# Mutating a nanobody against a HAD hydrolase-like protein

The target was a HAD hydrolase-like protein from Clostridium thailandense. Its site lay near the C-terminus, where helices, loops and a short strand presented several acidic side chains. The structures and effects described here were predicted by computation, and none was checked by experiment.

Target sequence: MRGVIFNFNGTLFNDFDKYEKTWRMFSKKELNHDMSNDELETCRQLCRSYRLNFRLTSGAVWLFNDLKDRNIPRTITTISPRSTVNFYFENFHLDKWFEIEKIIYDDSIILRKPNSNFYLRAAQAINMPPEDCIIFESTLSGIISAYNAGIGKVIAIAPRNHQLIFEQMKEVYDVIANFHEFDRMLLRE

Starting nanobody: QVQLVESGGGLVQAGDSLRVSCAGSGFIFDRFNLGWFRQAPGKEREFVASITRDGRTNYADSVRGRFTISRDNAESMMYLQMNSLKPEDTAVYYCAAGMNSGLNPTPEEAYRYWGQGTQVTVSS

Backbone model:
């Protein structure tokens, strides 16, 4: 039996391209300004306010349906606030595939200390041993943390031209650009 | 540093056999899908054969039944056995490596590492 864990930001959503393009359109028209990290968070809030069409990573719905049809336990890990998660659940109808009450939040930023159990809590939430879980991640720090937590297979998601560093990492089992490229035979193991 | 080095090319007669090899270094060889591509003068590079990290193979229709791809992970080698060679097989043969194991055949865009190529010439 496998469990599947999805990192939220940059993994389930092609957030960077959407936020950057949307905010660049807005700030160019209104502000004529290059953006700091604080300004990017404001852009994310503005994108939510204007009901801009955020898209799930290509192949996500197909994979969610396949996991549901196979009765494979699944959850989401996130560093996003609960309000952001609520927005995406409503916008993408994520309750069709996930239970919002089982979402694992990394509160280490709020508490200003590492949350070493973040990925282990995700595995526990779906009642799976960490070594039987597959996680999709998009950041170097997230990949290393998931591997060190004992998650069995860590799959990096990155655009084709940004995959080089992930291909060199011992922590990375596979690298994909979107969920159509996921090796579904891993679900049989 | 990642390297792929082809060898074994040469001049042969139509109907002959030839084996080309690819040596990989500087990466975790058994985690990569591998492929052979070729480029004839004045033509675009085309797919020849691929072998995934778990051993699944694919062949272009023009070579199916004549060419055999294989890999030896212990030696970090990939091979292409080319039988019943035809003049239209004349090309520079490139080996390539890419991760992305969920696609079969692995698309050309997923192959990040490429060799310099080895010339195969088949005279009529």
């Amino acid at each position: 039996m496998r469990g599947v864990i999805f990192n939220f930001n940059g993994t389930l959503f092609n957030d960077f391209d959407k936020y950057e393009k949307t905010w660049r359109m807005f700030s160019k028209k209104e502000l004529n300004h290059d953006m700091s990290n604080d300004e990017l968070e404001t852009c994310r809030q503005l994108c939510r306010s204007y009901r801009l069409n955020f898209r799930l990573t290509s192949g996500a719905v197909w994979l969610f349906n396949d996991l549901k049809d196979r009765n494979i336990p699944r959850t989401i890990t996130t560093i996003s606030p609960r309000s952001t998660v609520n927005f995406y659940f409503e916008n993408f109808h994520l309750d069709k595939w996930f239970e919002i009450e089982k979402i694992i939040y990394d509160d280490s930023i709020i508490l200003r200390k590492p949350n070493s159990n973040f990925y282990l809590r995700a595995a526990q939430a779906i009642n799976m041993p960490p070594e039987d879980c597959i996680i999709f991640e998009s950041t170097l720090s997230g990949i290393i943390s998931a591997y060190n937590a004992g998650i069995g297979k860590v799959i990096a998601i990155a655009p084709r031209n940004h995959q080089l560093i992930f291909e060199q990492m011992k922590e990375v089992y596979d690298v994909i650009a979107n969920f159509h490229e996921f090796d579904r035979m891993l679900l049989r193991e | 540093q990642v390297q792929l080095v082809e060898s074994g090319g040469g001049l042969v007669q139509a109907g002959d056999s030839l084996r080309v090899s690819c040596a990989g270094s500087g990466f975790i060889f058994d985690r990569f899908n591998l492929g052979w591509f070729r480029q004839a003068p004045g033509k675009e590079r085309e797919f020849v054969a691929s072998i995934t990290r778990d051993g699944r193979t694919n062949y272009a229709d023009s070579v199916r039944g004549r060419f055999t791809i294989s890999r030896d992970n212990a030696e970090s080698m990939m091979y292409l056995q080319m039988n019943s060679l035809k003049p239209e097989d004349t090309a520079v043969y490139y080996c390539a490596a890419g991760m992305n194991s969920g696609l079969n055949p692995t698309p050309e865009e997923a192959y990040r590492y490429w060799g310099q190529g080895t010339q195969v010439t088949v005279s009529s």

Numbering is sequential along each chain: residues 160 to 183 below belong to the target, and all lower numbers to the nanobody. Each trial mutated the best design so far, called the parent.

## Trial 1: Arg31Lys, Asn100Val, Arg112Lys

In CDR1, Arg31 hydrogen-bonded to the target backbone at Lys170 and Val172. In CDR3, Asn100 bonded to Asp174 and Glu181, and Arg112 formed a salt bridge with Glu167. Predicted affinity decreased with the three mutations. No reliable binding pose emerged, and their effects could not be separated.

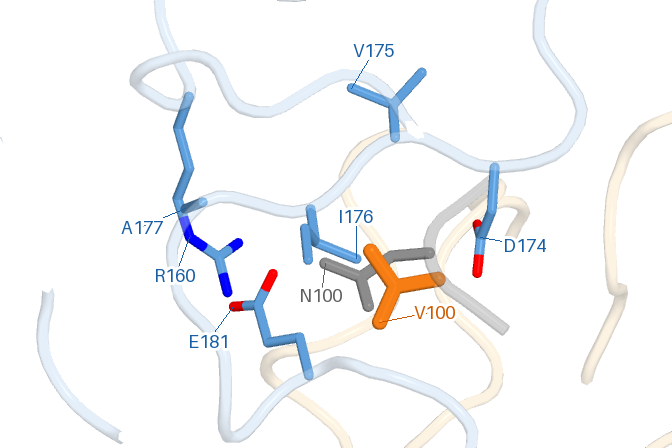
Asn100Val near target Asp174, Val175 and Glu181, with the old side chain gray, the new one orange and target residues blue. Here and below, any dashes link polar atoms that lie close in one sampled model; the description keeps to bonds found in a majority of the models.

## Trial 2: Arg112Gln

Besides its salt bridge, Arg112 hydrogen-bonded to Gln163 and the Arg160 backbone and lay against Leu164. The glutamine variant was predicted to bind more weakly. Its placement was uncertain, but a shorter, neutral side chain probably could not replace arginine's reach and charge.

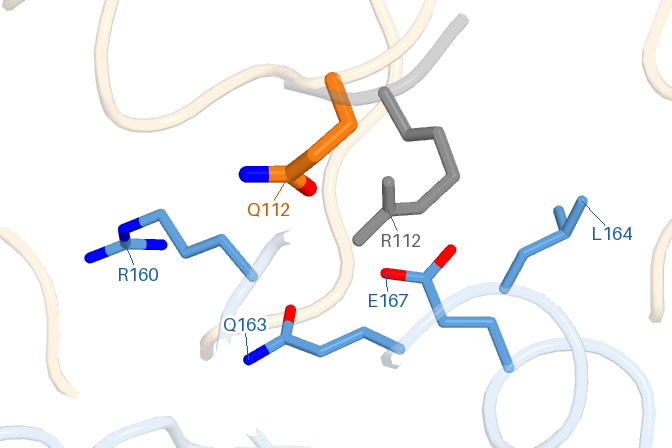
Arg112Gln near target Arg160, Gln163, Leu164 and Glu167.

## Trial 3: Tyr113Phe

Tyr113 in CDR3 rested on Leu164 of a target helix. Removing its hydroxyl increased predicted affinity, and the variant became the parent. Phenylalanine kept the contact, while Asn100 stopped packing against Glu181. A less polar ring may have suited the leucine better.

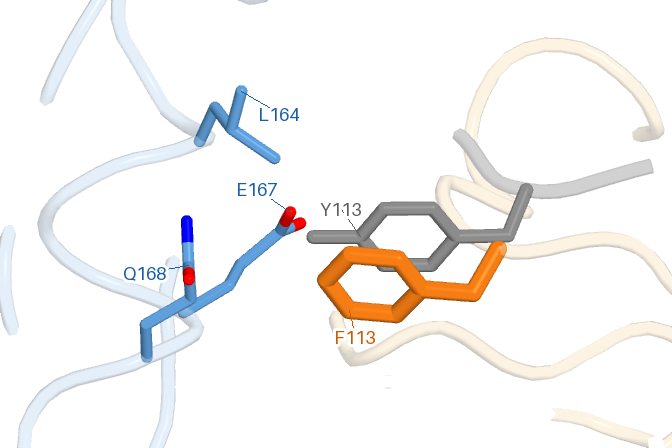
Tyr113Phe beside target Leu164, Glu167 and Gln168.

## Trial 4: Ile28Asn

Ile28 in CDR1 lay against Lys170. The predicted effect of asparagine was negative. No dependable complex was obtained, although a polar amide would plausibly be a poorer partner for the hydrocarbon stem of lysine.

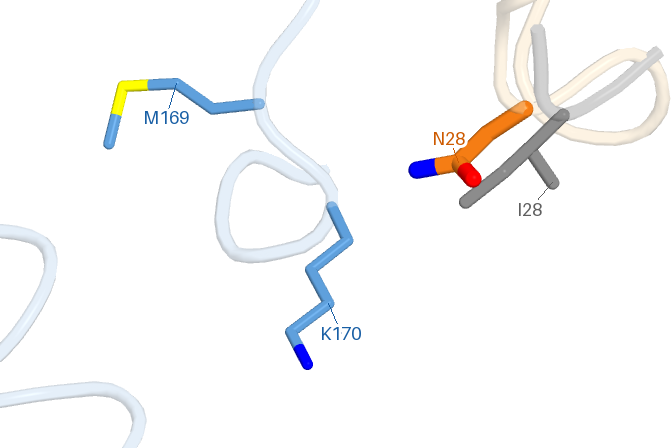
Ile28Asn beside target Met169 and Lys170.

## Trial 5: Ile28Met, Arg31Pro, Leu103Tyr

Ile28 and Arg31 engaged the loop around Lys170, while Leu103 in CDR3 touched Glu181. Predicted affinity decreased sharply, and the pose was unresolved. Proline cannot donate arginine's hydrogen bonds and may have distorted CDR1, though any of the three mutations could have contributed.

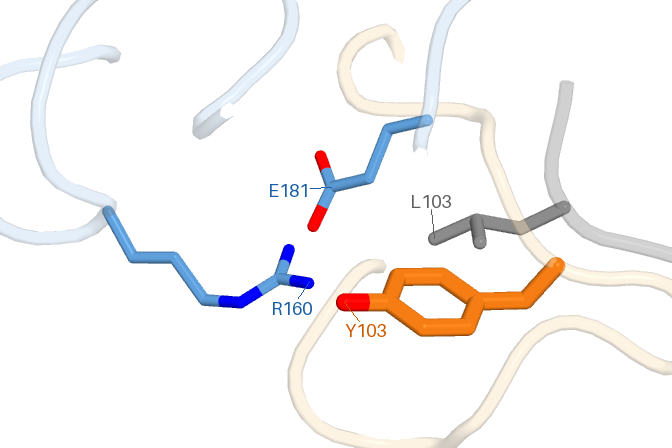
Leu103Tyr, overlaid on the parent's pose, near target Arg160 and Glu181.

## Trial 6: Ser101Asp

Ser101 in CDR3 hydrogen-bonded to Asp174 and sat against Asp183. With aspartate, the nanobody was predicted to bind much more weakly. It could not be placed reliably, but repulsion from the two target carboxylates was a likely cause.

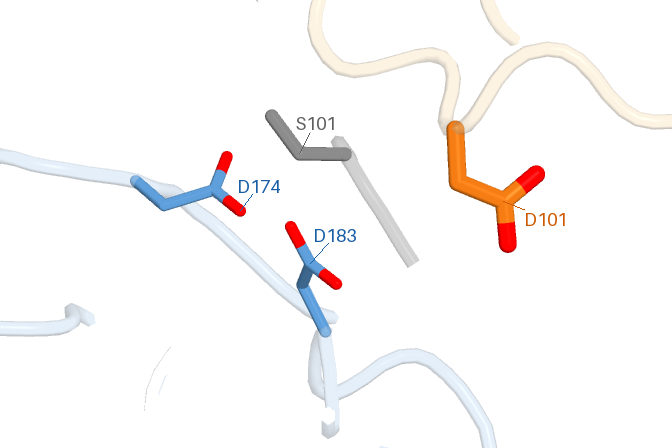
Ser101Asp, overlaid on the parent's pose, near target Asp174 and Asp183.

## Trial 7: Gly102Ala

Gly102 in CDR3 only grazed Asp174 and residues 181 to 183. Adding a methyl group had a strongly negative predicted effect and left no trustworthy pose. The loop may have needed glycine's small size or its unusual backbone angles.

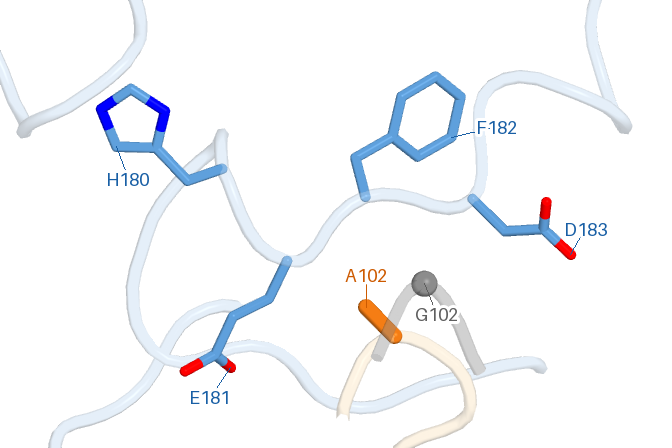
Gly102Ala beside target Glu181, Phe182 and Asp183.

## Trial 8: Pro107Ser

Pro107 in CDR3 had no persistent contact with the target. Serine increased predicted affinity and was carried forward. It made no lasting contact either, so the contacts did not explain the gain.

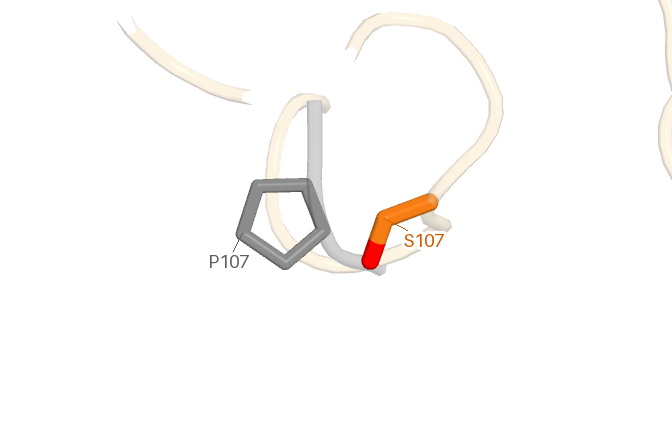
Pro107Ser, with no target residue near enough to be drawn.

## Trial 9: Met99Val

Met99 in CDR3 lay across Glu167, Asp174 and Val175. A large decrease in predicted affinity followed its replacement. Valine no longer touched Val175, and Arg112 lost its hydrogen bond to Gln163. The branched side chain was probably too short to span helix and strand.

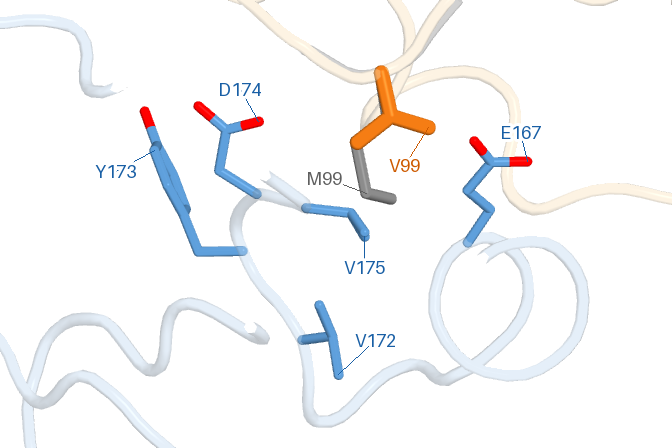
Met99Val near target Glu167, Asp174 and Val175.

## Trial 10: Asn100His, Tyr111Arg, Arg112Gln

In this parent's CDR3, Asn100 bonded to Glu181 and the Val175 backbone, Tyr111 brushed Arg160, and Arg112 paired with Glu167. The variant was predicted to bind far more weakly, with no clear pose. Arg112Gln had been unfavorable alone, and Arg111 may have added repulsion from Arg160.

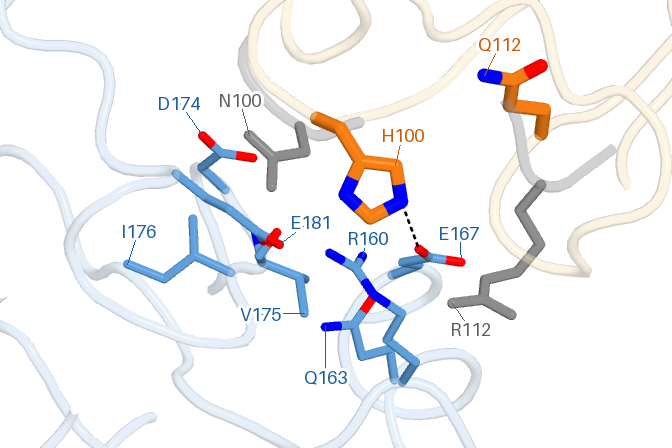
Asn100His and Arg112Gln near target Arg160, Glu167, Val175 and Glu181.

## Trial 11: Asn33Thr, Leu103Gly, Phe113Tyr

Asn33 in CDR1 had no regular target partner, Leu103 rested on Glu181, and Phe113 on Leu164. The combined predicted effect was negative. Thr33 remained unengaged and Tyr113 kept Leu164, but Gly103 scarcely reached Glu181. Lost packing and the reversal of trial 3 may both have mattered.

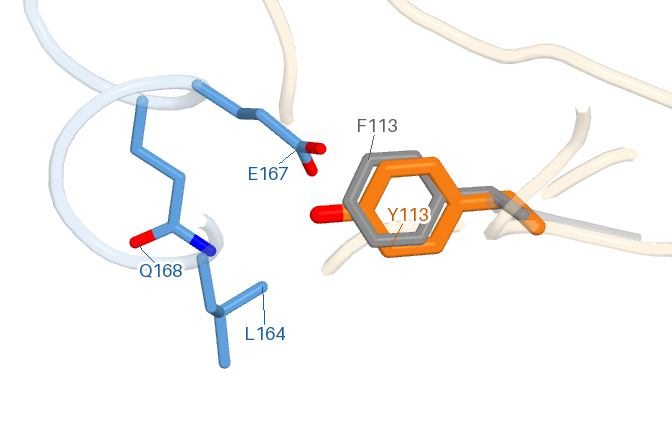
Phe113Tyr beside target Leu164, Glu167 and Gln168.

## Trial 12: Asn100Ile, Arg112Lys, Phe113His

Asn100 bonded to Val175 and Glu181, while Arg112 and Phe113 held the target helix. Predicted affinity decreased greatly. Ile100 traded its hydrogen bonds for packing against Arg160 and Glu181, Lys112 kept only the bond to the Arg160 backbone, and His113 left Leu164 to bond with Glu167. The new contacts apparently could not offset the combined losses.

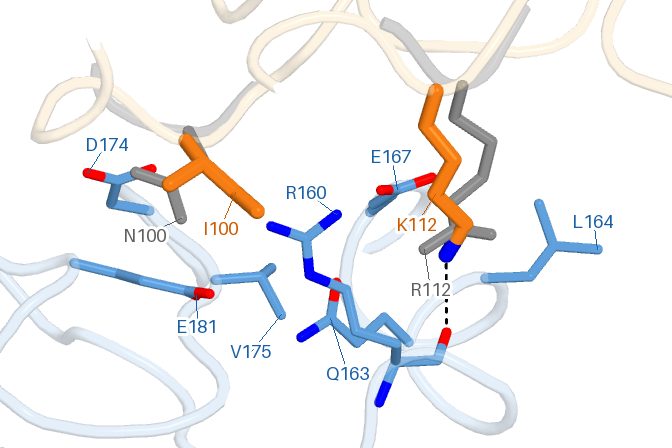
Asn100Ile and Arg112Lys near target Arg160, Glu167, Val175 and Glu181.

## Trial 13: Phe113Asn

The Phe113 ring covered Leu164. With asparagine there, predicted affinity decreased. Asn113 only skimmed Glu167, and Arg53 in CDR2 lost its salt bridge with Asp174. Although Asn100 gained some packing, the result suggested that Leu164 needed a hydrophobic partner.

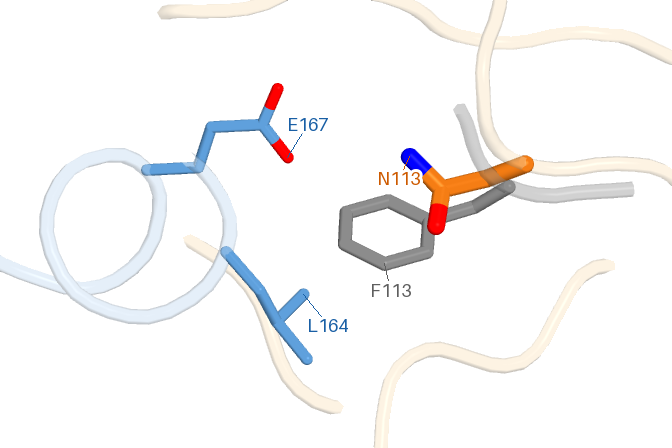
Phe113Asn beside target Leu164 and Glu167.

## Trial 14: Ile28Val

This mutation shortened Ile28, the neighbor of Lys170, by one carbon. The nanobody was predicted to bind more weakly. Valine still touched Lys170, and Arg112 gained contact with Leu164, so the contacts offered no clear explanation.

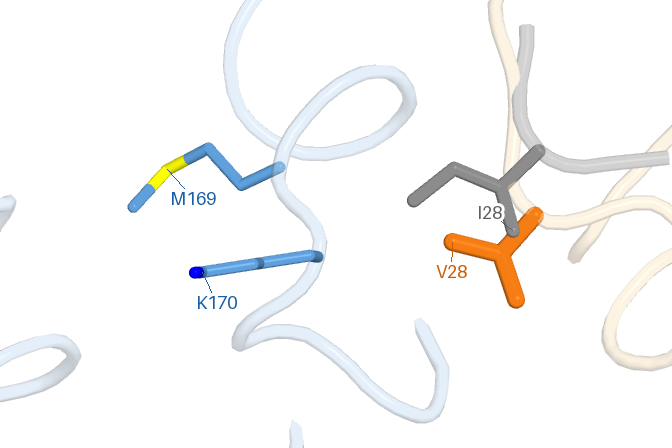
Ile28Val beside target Met169 and Lys170.

## Trial 15: Leu103Gln

Leu103 leaned against Glu181. Glutamine had a negative predicted effect. It made only glancing contact with Arg160 and Glu181, and the Asn100 hydrogen bond moved from the Glu181 side chain to its backbone. Leucine's nonpolar bulk probably fitted this surface better.

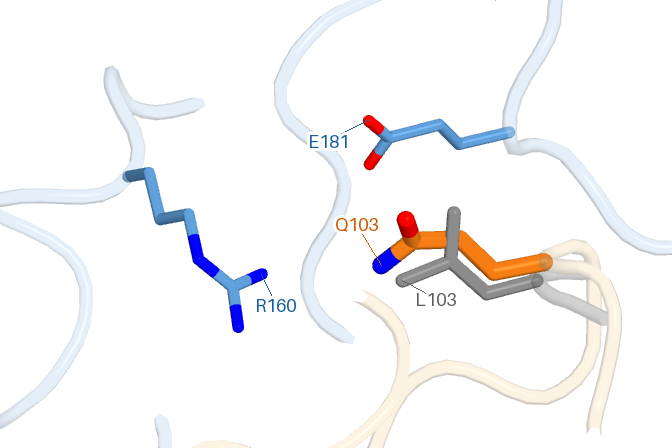
Leu103Gln near target Arg160 and Glu181.

## Trial 16: Phe32His, Tyr111Trp, Arg112Tyr

Phe32 in CDR1 and Arg112 both met Glu167, while Tyr111 lightly touched Arg160. Together the mutations decreased predicted affinity. His32 hydrogen-bonded to Glu167, the Trp111 backbone bonded to Arg160, and Tyr112 lay along the helix, bonding to the Leu164 backbone. These additions may have been worth less than the lost salt bridge to Glu167.

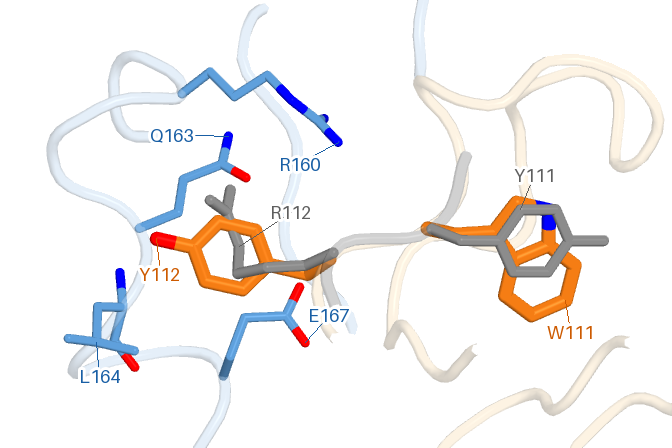
Arg112Tyr and Tyr111Trp near target Arg160, Gln163, Leu164 and Glu167.

## Trial 17: Arg31Lys, Met99Lys, Glu109Arg

Arg31 bonded to the backbone of Lys170 and Val172, Met99 spanned Glu167, Asp174 and Val175, and the backbone of Glu109 in CDR3 bonded to Arg160. This variant was predicted to bind more tightly and became the parent.

Lys31 hardly touched Lys170, but Lys99 hydrogen-bonded to the backbone of Glu167, Met169, Val172 and Val175. Arg109 formed a salt bridge with Glu181 despite lying near the positive Arg160. Added positive charge plausibly suited the acidic site, though no mutation was tested alone.

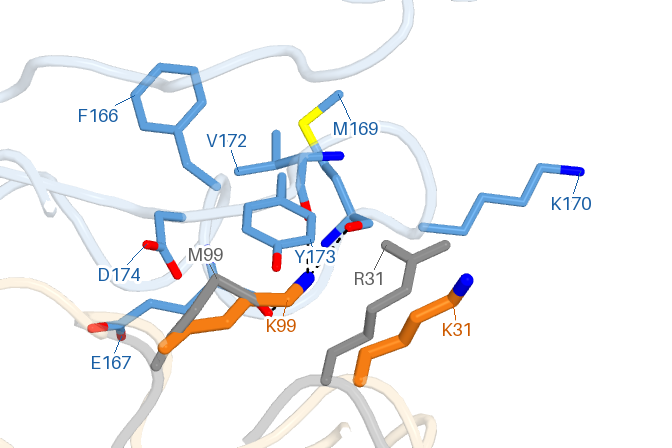
Met99Lys and Arg31Lys near target Glu167, Met169, Lys170 and Val172.

## Trial 18: Asn33Thr, Lys99Met, Asn100Thr

Asn33 still lacked a stable contact, Lys99 bonded to the target backbone, and Asn100 to Val175 and Glu181. The predicted effect was positive, and all three mutations were kept.

Thr33 found no partner, but Met99 packed against Glu167 and residues 172 to 175. Thr100 retained the Val175 backbone bond while touching Val175, Ile176 and Glu181. Lys31 gained bonds to the backbone of Met169 and Lys170, although Arg53 lost its salt bridge. Broader packing along the strand may have explained the joint gain.

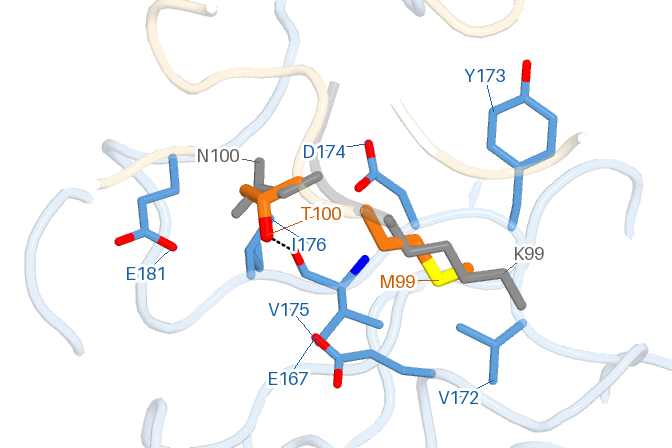
Lys99Met and Asn100Thr near target Glu167, Val175, Ile176 and Glu181.

## The final design and what the target favored

The best design came from trial 18 and was predicted to bind far more tightly than the start. It carried Arg31Lys, Asn33Thr, Asn100Thr, Pro107Ser, Glu109Arg and Tyr113Phe.

Final nanobody: QVQLVESGGGLVQAGDSLRVSCAGSGFIFDKFTLGWFRQAPGKEREFVASITRDGRTNYADSVRGRFTISRDNAESMMYLQMNSLKPEDTAVYYCAAGMTSGLNPTSERAYRFWGQGTQVTVSS

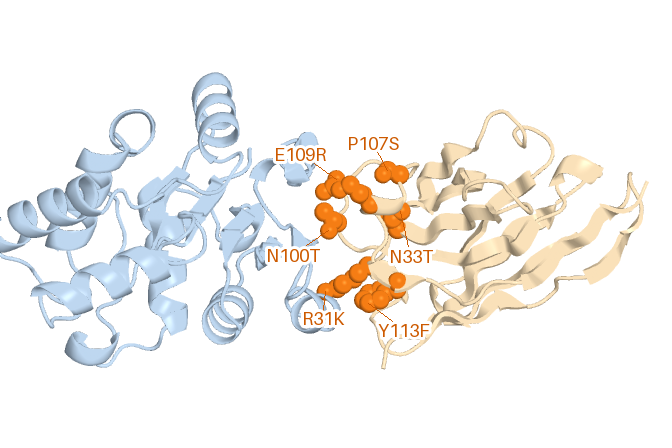
The final complex, with the target pale blue, the nanobody pale orange and side chains that differ from the start as orange spheres.

The predictions favored an interface carried mainly by CDR3. At the target helix, they preferred arginine at 112 to pair with Glu167 and phenylalanine at 113 to cover Leu164. Along the strand, they favored a long side chain at 99, a small hydrogen-bonding one at 100, serine at 101 and glycine at 102. Leucine at 103 and arginine at 109 met Glu181, while serine at 107 helped without steady contact. Outside CDR3, Ile28 and a basic residue at 31 held the Lys170 loop, Phe32 met Glu167, and Arg53 met Tyr173. The mutations at 31, 33, 100 and 109 were supported only in combination.

The predictions argued against negative charge beside Asp174 and Asp183, added bulk at 102, shorter side chains at 28 and 99, polar replacements at 103 and 113, and giving up Arg112.